# Mutating a minibinder against a Pseudomonadota regulatory protein

The target is a regulatory protein from Pseudomonadota.

Target sequence: MRKLRRDFLVATADIDWIQASGNYVNLHVRGHDYPLRSTMAAIEARLDPAGFVRIHRSYLVNLGQVQAIEPIDSGDARVHLRDATVLPCSRSHLAGFRAHAGQGAVTPKTDPLMA

Starting binder sequence: MSKKEILKEFQKVFEEMDRLIREARAAGREDIIKFNFFFLDEPENPSKEDLKENLEYFLAGLKENLKFAKNEEDRKILERNIRKIERLIKALEQ

Folding the sequences together gives this model.
């Protein structure tokens, strides 16, 4: 399975994060983007809510890939992923994200004062 | 069956299973949503080998979900679609 032998299918468990882009969503899998004609709402409806959370109108994230949450002065946050990707979390999504992540599920490695 | 016909039938099975998973998720059932996929734009003309590998990957996901399925109607739908996918794989081997 060297090159794109599974280009018809992406397992949801392999997705790191998802970004809306115009009429497409991009499924980000190990540094590669796979565009899919869909909406964030349609994508979210097909995901396990225990494993994925909406952090922004344009972003869904795999909770298993989250390393840290960094609050910023606006009330928004930056979500740091294991691969060093940084995604925006809007303040309207932050409370729901924290509830999904739980206090013990989000590592405090880069900010030990975060809850 | 041609590769095109097999791919069309594969897409139909995928759409039925996608609907079932969305319904299960909306109902708060977590048993059959663990092994899920997104179906991407296919290559213009996939090889028989590529198509077979994708069918086998999807089949494995259906079989895993069947192991966890608690709802009898879900099990019936999974079993029916497992048989459909198995027939498509056999058709490629001819």

All structures and outcomes here are computed rather than measured, with each effect drawn from a comparison of predicted interfaces.

## The binder's strand and its flanking helices

Trial 1. What follows from mutating the binder from F to N at position 37 and E to R at position 49? On the strand, F37 rests against target L9, V10 and A11; E49, in helix 2, has no lasting target contact.

Result: The variant scores far below the baseline, the best design so far, and has no reliable predicted pose. Loss of nonpolar packing at 37 is the likelier cause, though the mutations are not separated.

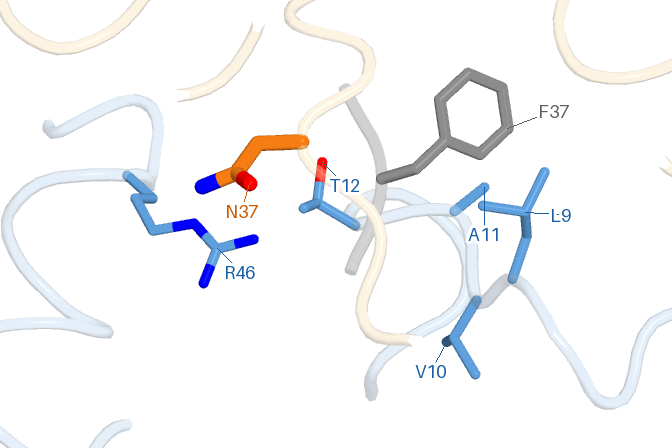
F to N at position 37, overlaid on the earlier pose near target L9, V10 and A11, with the old side chain gray, the new one orange and target residues blue. The close-ups each come from a single predicted structure, whose polar contacts are dashed; the text goes by what most predictions agree on, which may be fewer bonds.

Trial 2. How does the binder fare with R to Y at position 22 and E to Q at position 49? R22, in helix 1, lies against target R46, while E49 lacks a steady partner.

Result: Predicted affinity falls sharply, and the binder cannot be placed with confidence. A rigid ring may fit poorly beside target R46, but position 49 changes in both trials so far and could also matter.

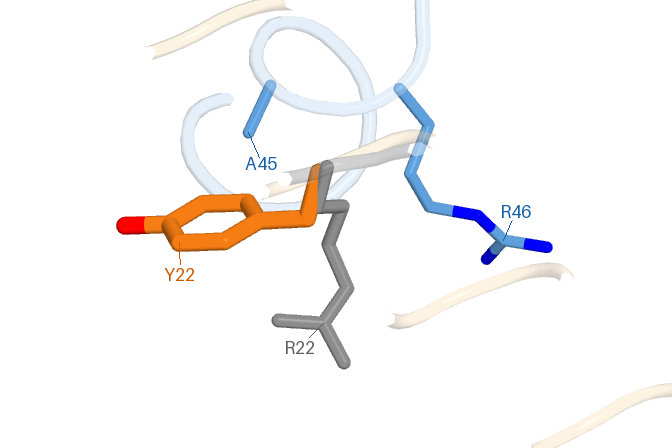
R to Y at position 22, overlaid on the earlier pose beside target A45 and R46.

Trial 3. What about R to H at position 25 with N to Q at position 36? R25, in helix 1, hydrogen-bonds to the backbone of target E44 and L47 and touches A45 and P49. Loop residue N36 pairs backbones with target T12 and bonds to the backbone of target R46.

Result: The pair scores far below the baseline, with no dependable pose. Glutamine's extra carbon may misplace the amide at 36, although histidine could share the blame.

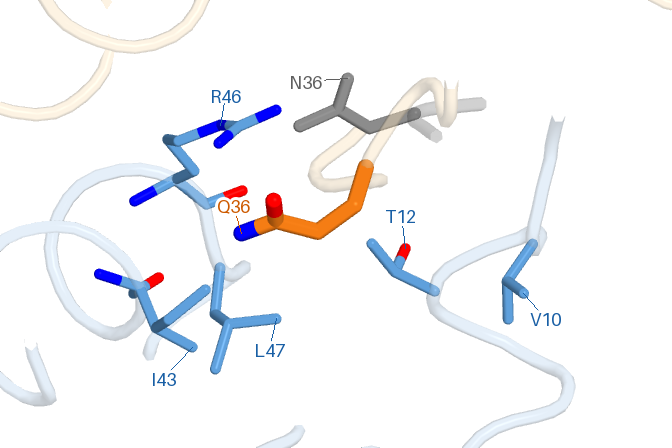
N to Q at position 36, overlaid on the earlier pose near target T12 and R46.

Trial 4. How does the strand respond to F to M at position 38 and F to L at position 39? F38 pairs backbones with target V10 and fills a largely nonpolar pocket of target T12, I15, L27, L36, I43, R46 and L47. F39 covers target F8 and L9.

Result: Predicted affinity falls steeply, leaving the placement uncertain. Removing neighboring rings together may cost too much packing; neither mutation is tested alone.

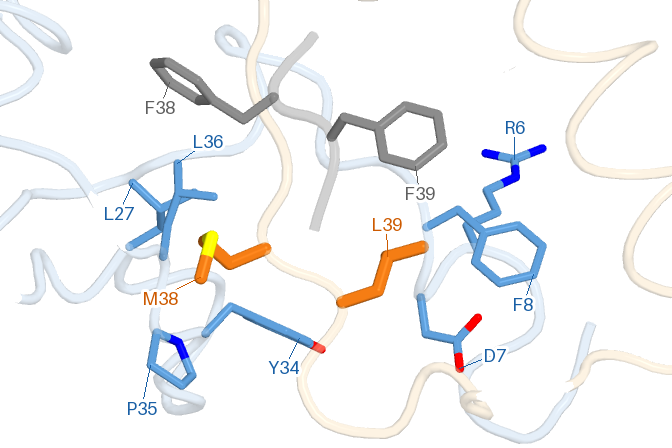
F to M at position 38 and F to L at position 39, overlaid on the earlier pose near target F8, L27 and L36.

Trial 5. What does N to F at position 36 do alone? N36 hydrogen-bonds to the target backbone at T12 and R46.

Result: This variant scores far below the baseline and finds no convincing pose. A bulky ring cannot supply the amide's hydrogen bond, which suggests that the site suits a short polar side chain.

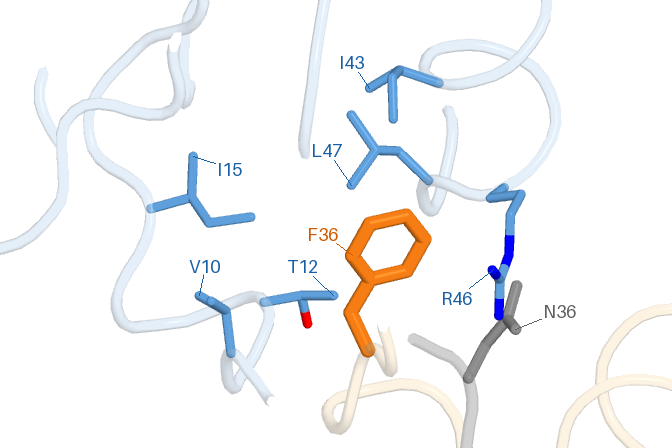
N to F at position 36, near target T12, I43 and R46.

Trial 6. What happens with F to Y at position 14 and F to G at position 38? F14, in helix 1, only grazes target R46, whereas F38 occupies the pocket.

Result: There is a large fall in predicted affinity, and no trustworthy pose. Glycine probably contributes most, since it would empty the pocket and loosen the strand.

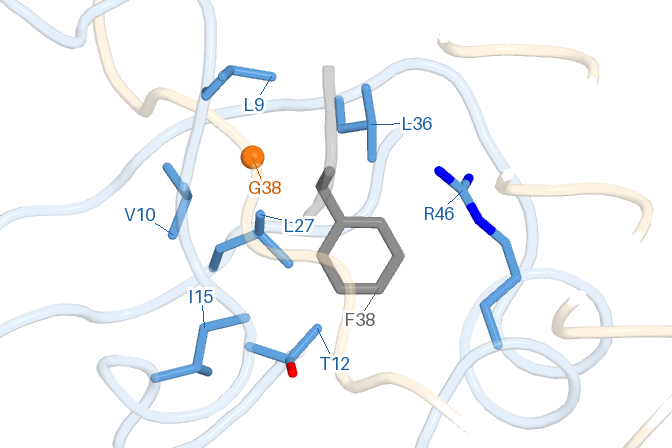
F to G at position 38, overlaid on the earlier pose near target I15, L27 and L36.

Trial 7. How does F to W at position 38 compare? The original ring sits among target I15, L27, L36 and I43.

Result: Tryptophan scores far below the baseline, with the docking unresolved. Its larger ring system is likely too big for the pocket.

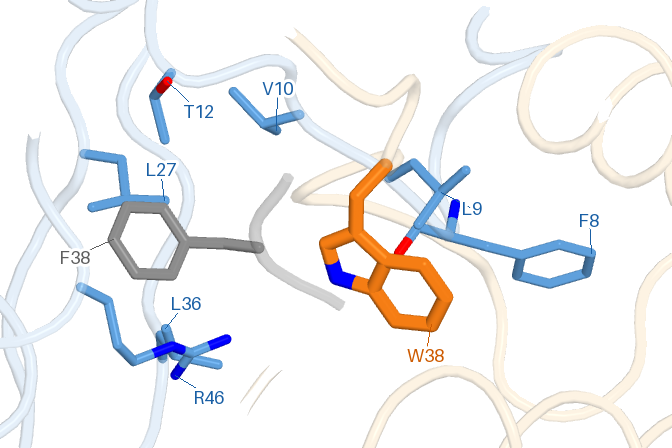
F to W at position 38, overlaid on the earlier pose near target V10, L27 and L36.

Trial 8. What comes of D to W at position 18 with F to M at position 38? D18, in helix 1, forms a salt bridge with target R46, which also borders the pocket holding binder F38.

Result: Predicted affinity falls a long way, and no clear pose emerges. Trading the salt bridge for a bulky neutral ring is a plausible cause, so methionine itself cannot be judged here.

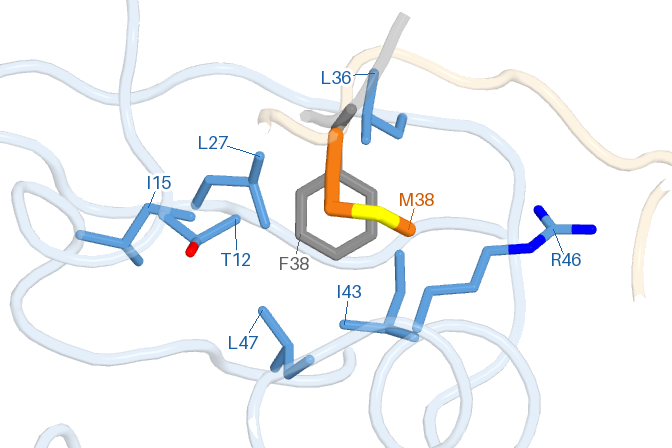
F to M at position 38, among target L27, I43 and R46.

Trial 9. What is the effect of F to L at position 38 and Y to F at position 57? F38 fills the pocket, and Y57, in helix 2, leans on target R6, L9 and A11.

Result: The variant scores about level with the baseline and is not carried forward. L38 keeps the backbone bond to target V10 and most pocket contacts, losing I15 and L47. F57 meets target R2, L9 and A11. The pocket apparently accepts a nonpolar side chain without a ring.

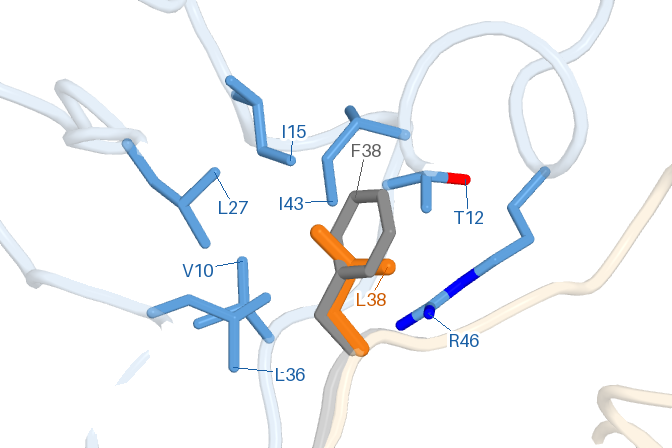
F to L at position 38, among target V10, L27, L36 and I43.

## The helical faces and the periphery

Trial 10. Where do D to S at position 18 and N to D at position 54 lead? D18 pairs with the charge of target R46. N54, in helix 2, bonds to the backbone of target R5 and F8 and touches R6 and F8.

Result: Predicted affinity falls heavily, with no secure placement. Serine cannot form a salt bridge, and aspartate lacks asparagine's hydrogen-bond donor; either loss could be responsible.

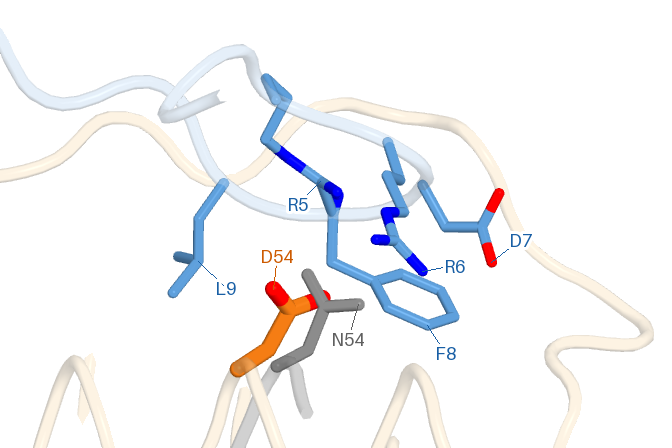
N to D at position 54, near target R5, R6 and F8.

Trial 11. What does F to N at position 68 do? F68, in helix 2, makes no consistent target contact.

Result: The variant scores above the baseline and replaces it. N68 has no steady partner either, but binder L7 and F10 gain contact with target F8. The helices may settle differently, though contacts at 68 do not explain the gain.

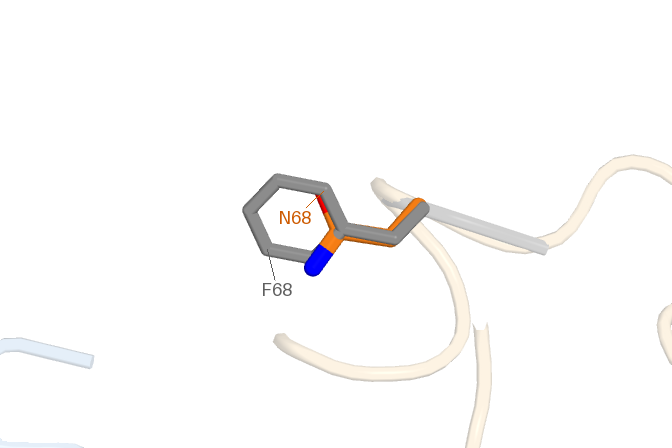
F to N at position 68, with the old binder overlaid on the new pose and no target residue close enough to draw.

Trial 12. How do F to Y at position 10 and E to Q at position 64 fare? F10, in helix 1, now touches target F8 and L9; E64, in helix 2, has no regular target contact.

Result: Predicted affinity falls. Y10 keeps target F8 but loses L9, and Q64 remains unengaged. The added hydroxyl may suit this nonpolar patch poorly.

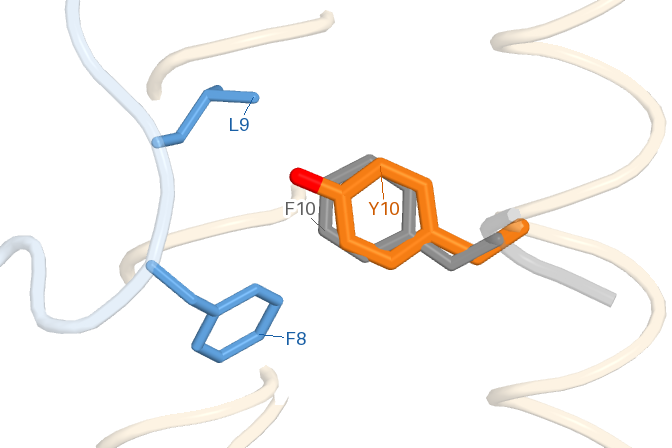
F to Y at position 10, beside target F8 and L9.

Trial 13. What follows from R to I at position 25 and D to Q at position 50? R25 bonds to the backbone of target E44 and L47. D50, in helix 2, pairs with target R5 in the starting design but has no stable partner in this baseline.

Result: Predicted affinity rises, and both mutations join the baseline. I25 nestles against target R46 and L47, while Q50 touches and hydrogen-bonds to target D7. Nonpolar packing may compensate for arginine's bonds, and a neutral amide should suit an acidic neighbor better than aspartate does. The credit cannot be divided.

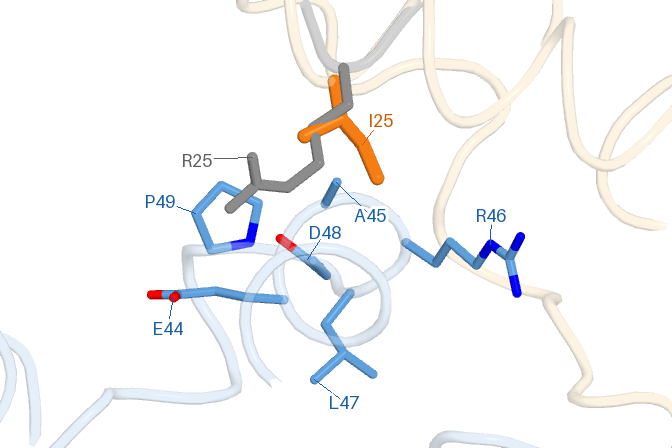
R to I at position 25, near target E44, R46 and L47.

Trial 14. What about D to N at position 18 with L to F at position 51? D18 holds the salt bridge to target R46, and L51, in helix 2, contacts target F8.

Result: The design scores far below the baseline and lacks a reliable pose. Asparagine keeps the shape but drops the charge, again pointing to the salt bridge, although F51 could also crowd target F8.

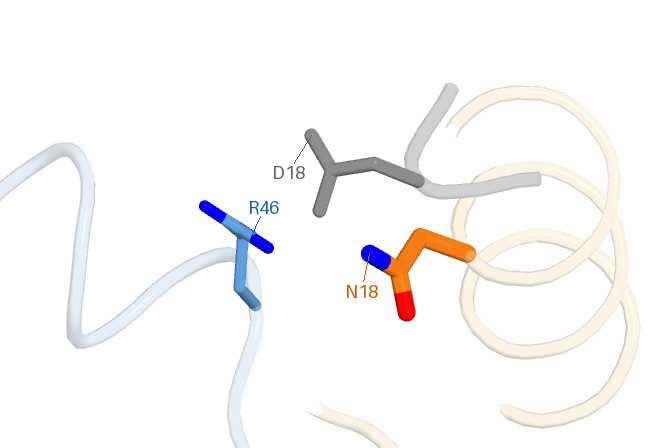
D to N at position 18, beside target R46.

## The strand, its loops and helix 2

Trial 15. How does the binder take F to G at position 37 and P to E at position 43? F37 spans target L9, V10 and A11, and loop residue P43 sits against target F8.

Result: Predicted affinity falls sharply, and the pose is undetermined. Both mutations remove nonpolar surface and free the backbone, which may unsettle the strand and loop.

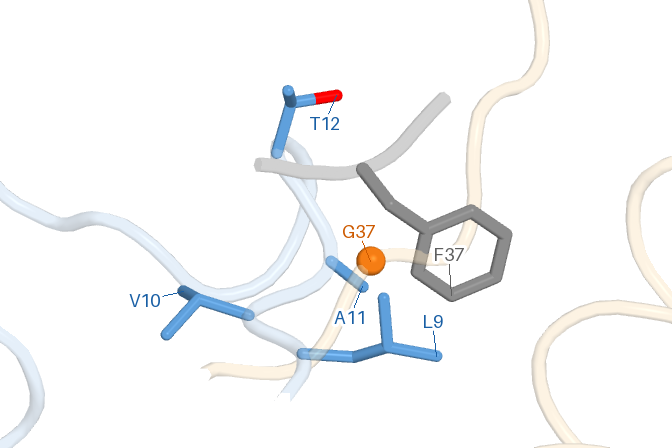
F to G at position 37, overlaid on the earlier pose near target L9, V10 and A11.

Trial 16. What happens with F to M at position 38 and D to Y at position 41? F38 sits in the pocket, while loop residue D41 merely brushes target L36 and R37.

Result: This pair scores above the baseline and is carried forward. M38 keeps the backbone bond to target V10 and contacts target T12, L27, I43, R46 and L47. Y41 lies against target D7 and F8. Binder Q50 moves its hydrogen bond from target D7 to the R6 backbone and gains packing with target R6 and F8, while binder P46 loses target F8. Tyrosine may supply the gain while flexible methionine adapts to the pocket, but neither is isolated.

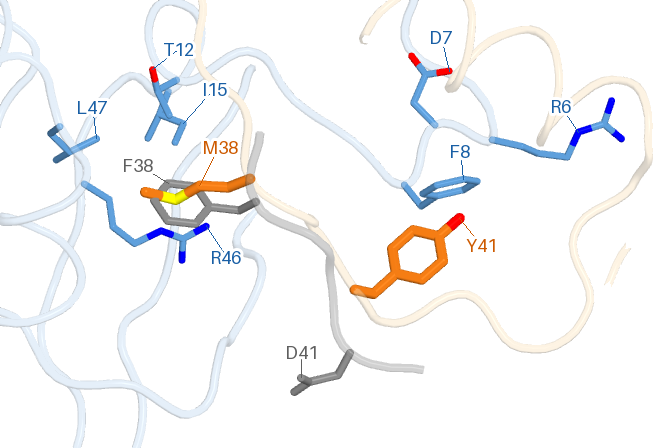
F to M at position 38 and D to Y at position 41, near target D7, F8, T12 and R46.

Trial 17. What do Y to V at position 41 and Y to W at position 57 bring? Y41 covers target D7 and F8. Y57 now touches target R2, V10, D111 and L113 and hydrogen-bonds to target D14 and the A11 backbone.

Result: The variant scores far below the baseline. The pose shifts: V41 only skims target P35, W57 rests on target L9, V10 and A11, and binder Q50 loses target R6 and F8. Losing the ring at 41 and the hydroxyl at 57 may both matter.

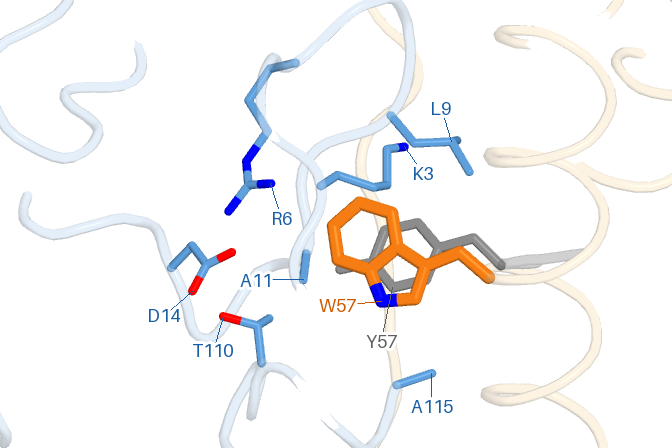
Y to W at position 57, near target L9, A11 and D14.

Trial 18. How do K to R at position 34 and F to L at position 37 compare? Loop residue K34 forms a salt bridge with target D48, and F37 lies across target L9, V10 and A11.

Result: Predicted affinity falls steeply, without a credible pose. Arginine preserves the charge, so leucine's smaller, nonplanar surface is the stronger suspect.

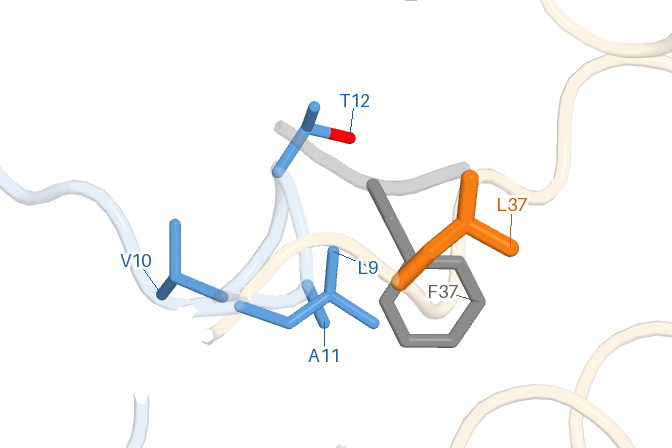
F to L at position 37, overlaid on the earlier pose near target L9, V10 and A11.

Trial 19. What comes of E to L at position 56 and Y to R at position 57? E56, in helix 2, has no persistent target contact; Y57 bonds to target A11 and D14 and touches V10 and L113, among others.

Result: The design scores far below the baseline. Neither new residue engages the target steadily, and binder Y41 loses target F8. Flexible, charged arginine apparently cannot reproduce the ring's packing.

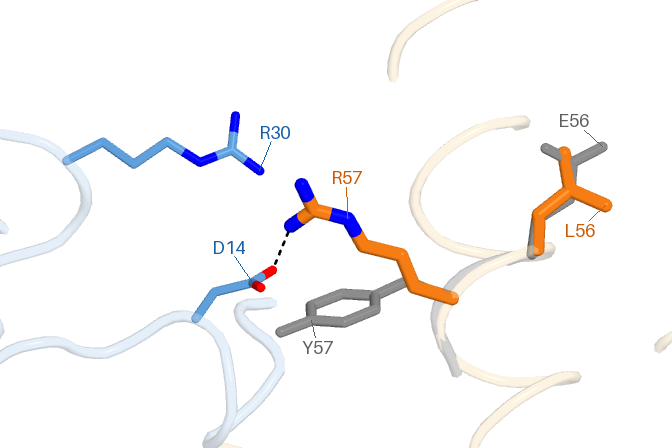
Y to R at position 57 and E to L at position 56, with the old binder overlaid on the new pose near target D14 and R30.

## The whole interface

The best design comes from trial 16. It carries I25, M38, Y41, Q50 and N68, scores far above the start and has a confidently predicted interface.

Final binder sequence: MSKKEILKEFQKVFEEMDRLIREAIAAGREDIIKFNFMFLYEPENPSKEQLKENLEYFLAGLKENLKNAKNEEDRKILERNIRKIERLIKALEQ

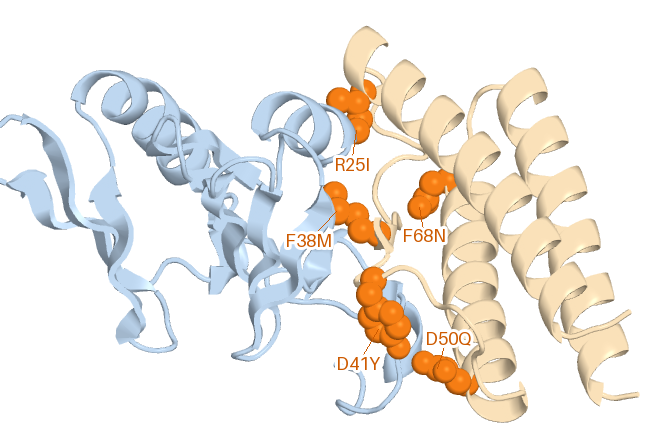
The final complex, with the target pale blue, the binder pale orange and side chains that differ from the start as orange spheres.

The predictions favor a binder whose residues 36, 38 and 40 pair backbones with target T12, V10 and F8. Along this stretch they prefer a short amide at 36, phenylalanine at 37 and probably 39, and a medium to large nonpolar side chain at 38, where F, L and M each serve in some setting.

Around the strand, they favor an acid at binder 18 facing target R46, nonpolar or aromatic residues at 10, 41, 43 and 51 around target F8, neutral amides at 50 and 54, and tyrosine or possibly phenylalanine at 57. Isoleucine suits 25, and asparagine at 68 seems to help indirectly. Most of these preferences rest on paired mutations and remain tentative.

The predictions argue most directly against phenylalanine at 36 and tryptophan at 38. They also discourage glycine in the strand, removing the charge at 18, and tryptophan or arginine at 57.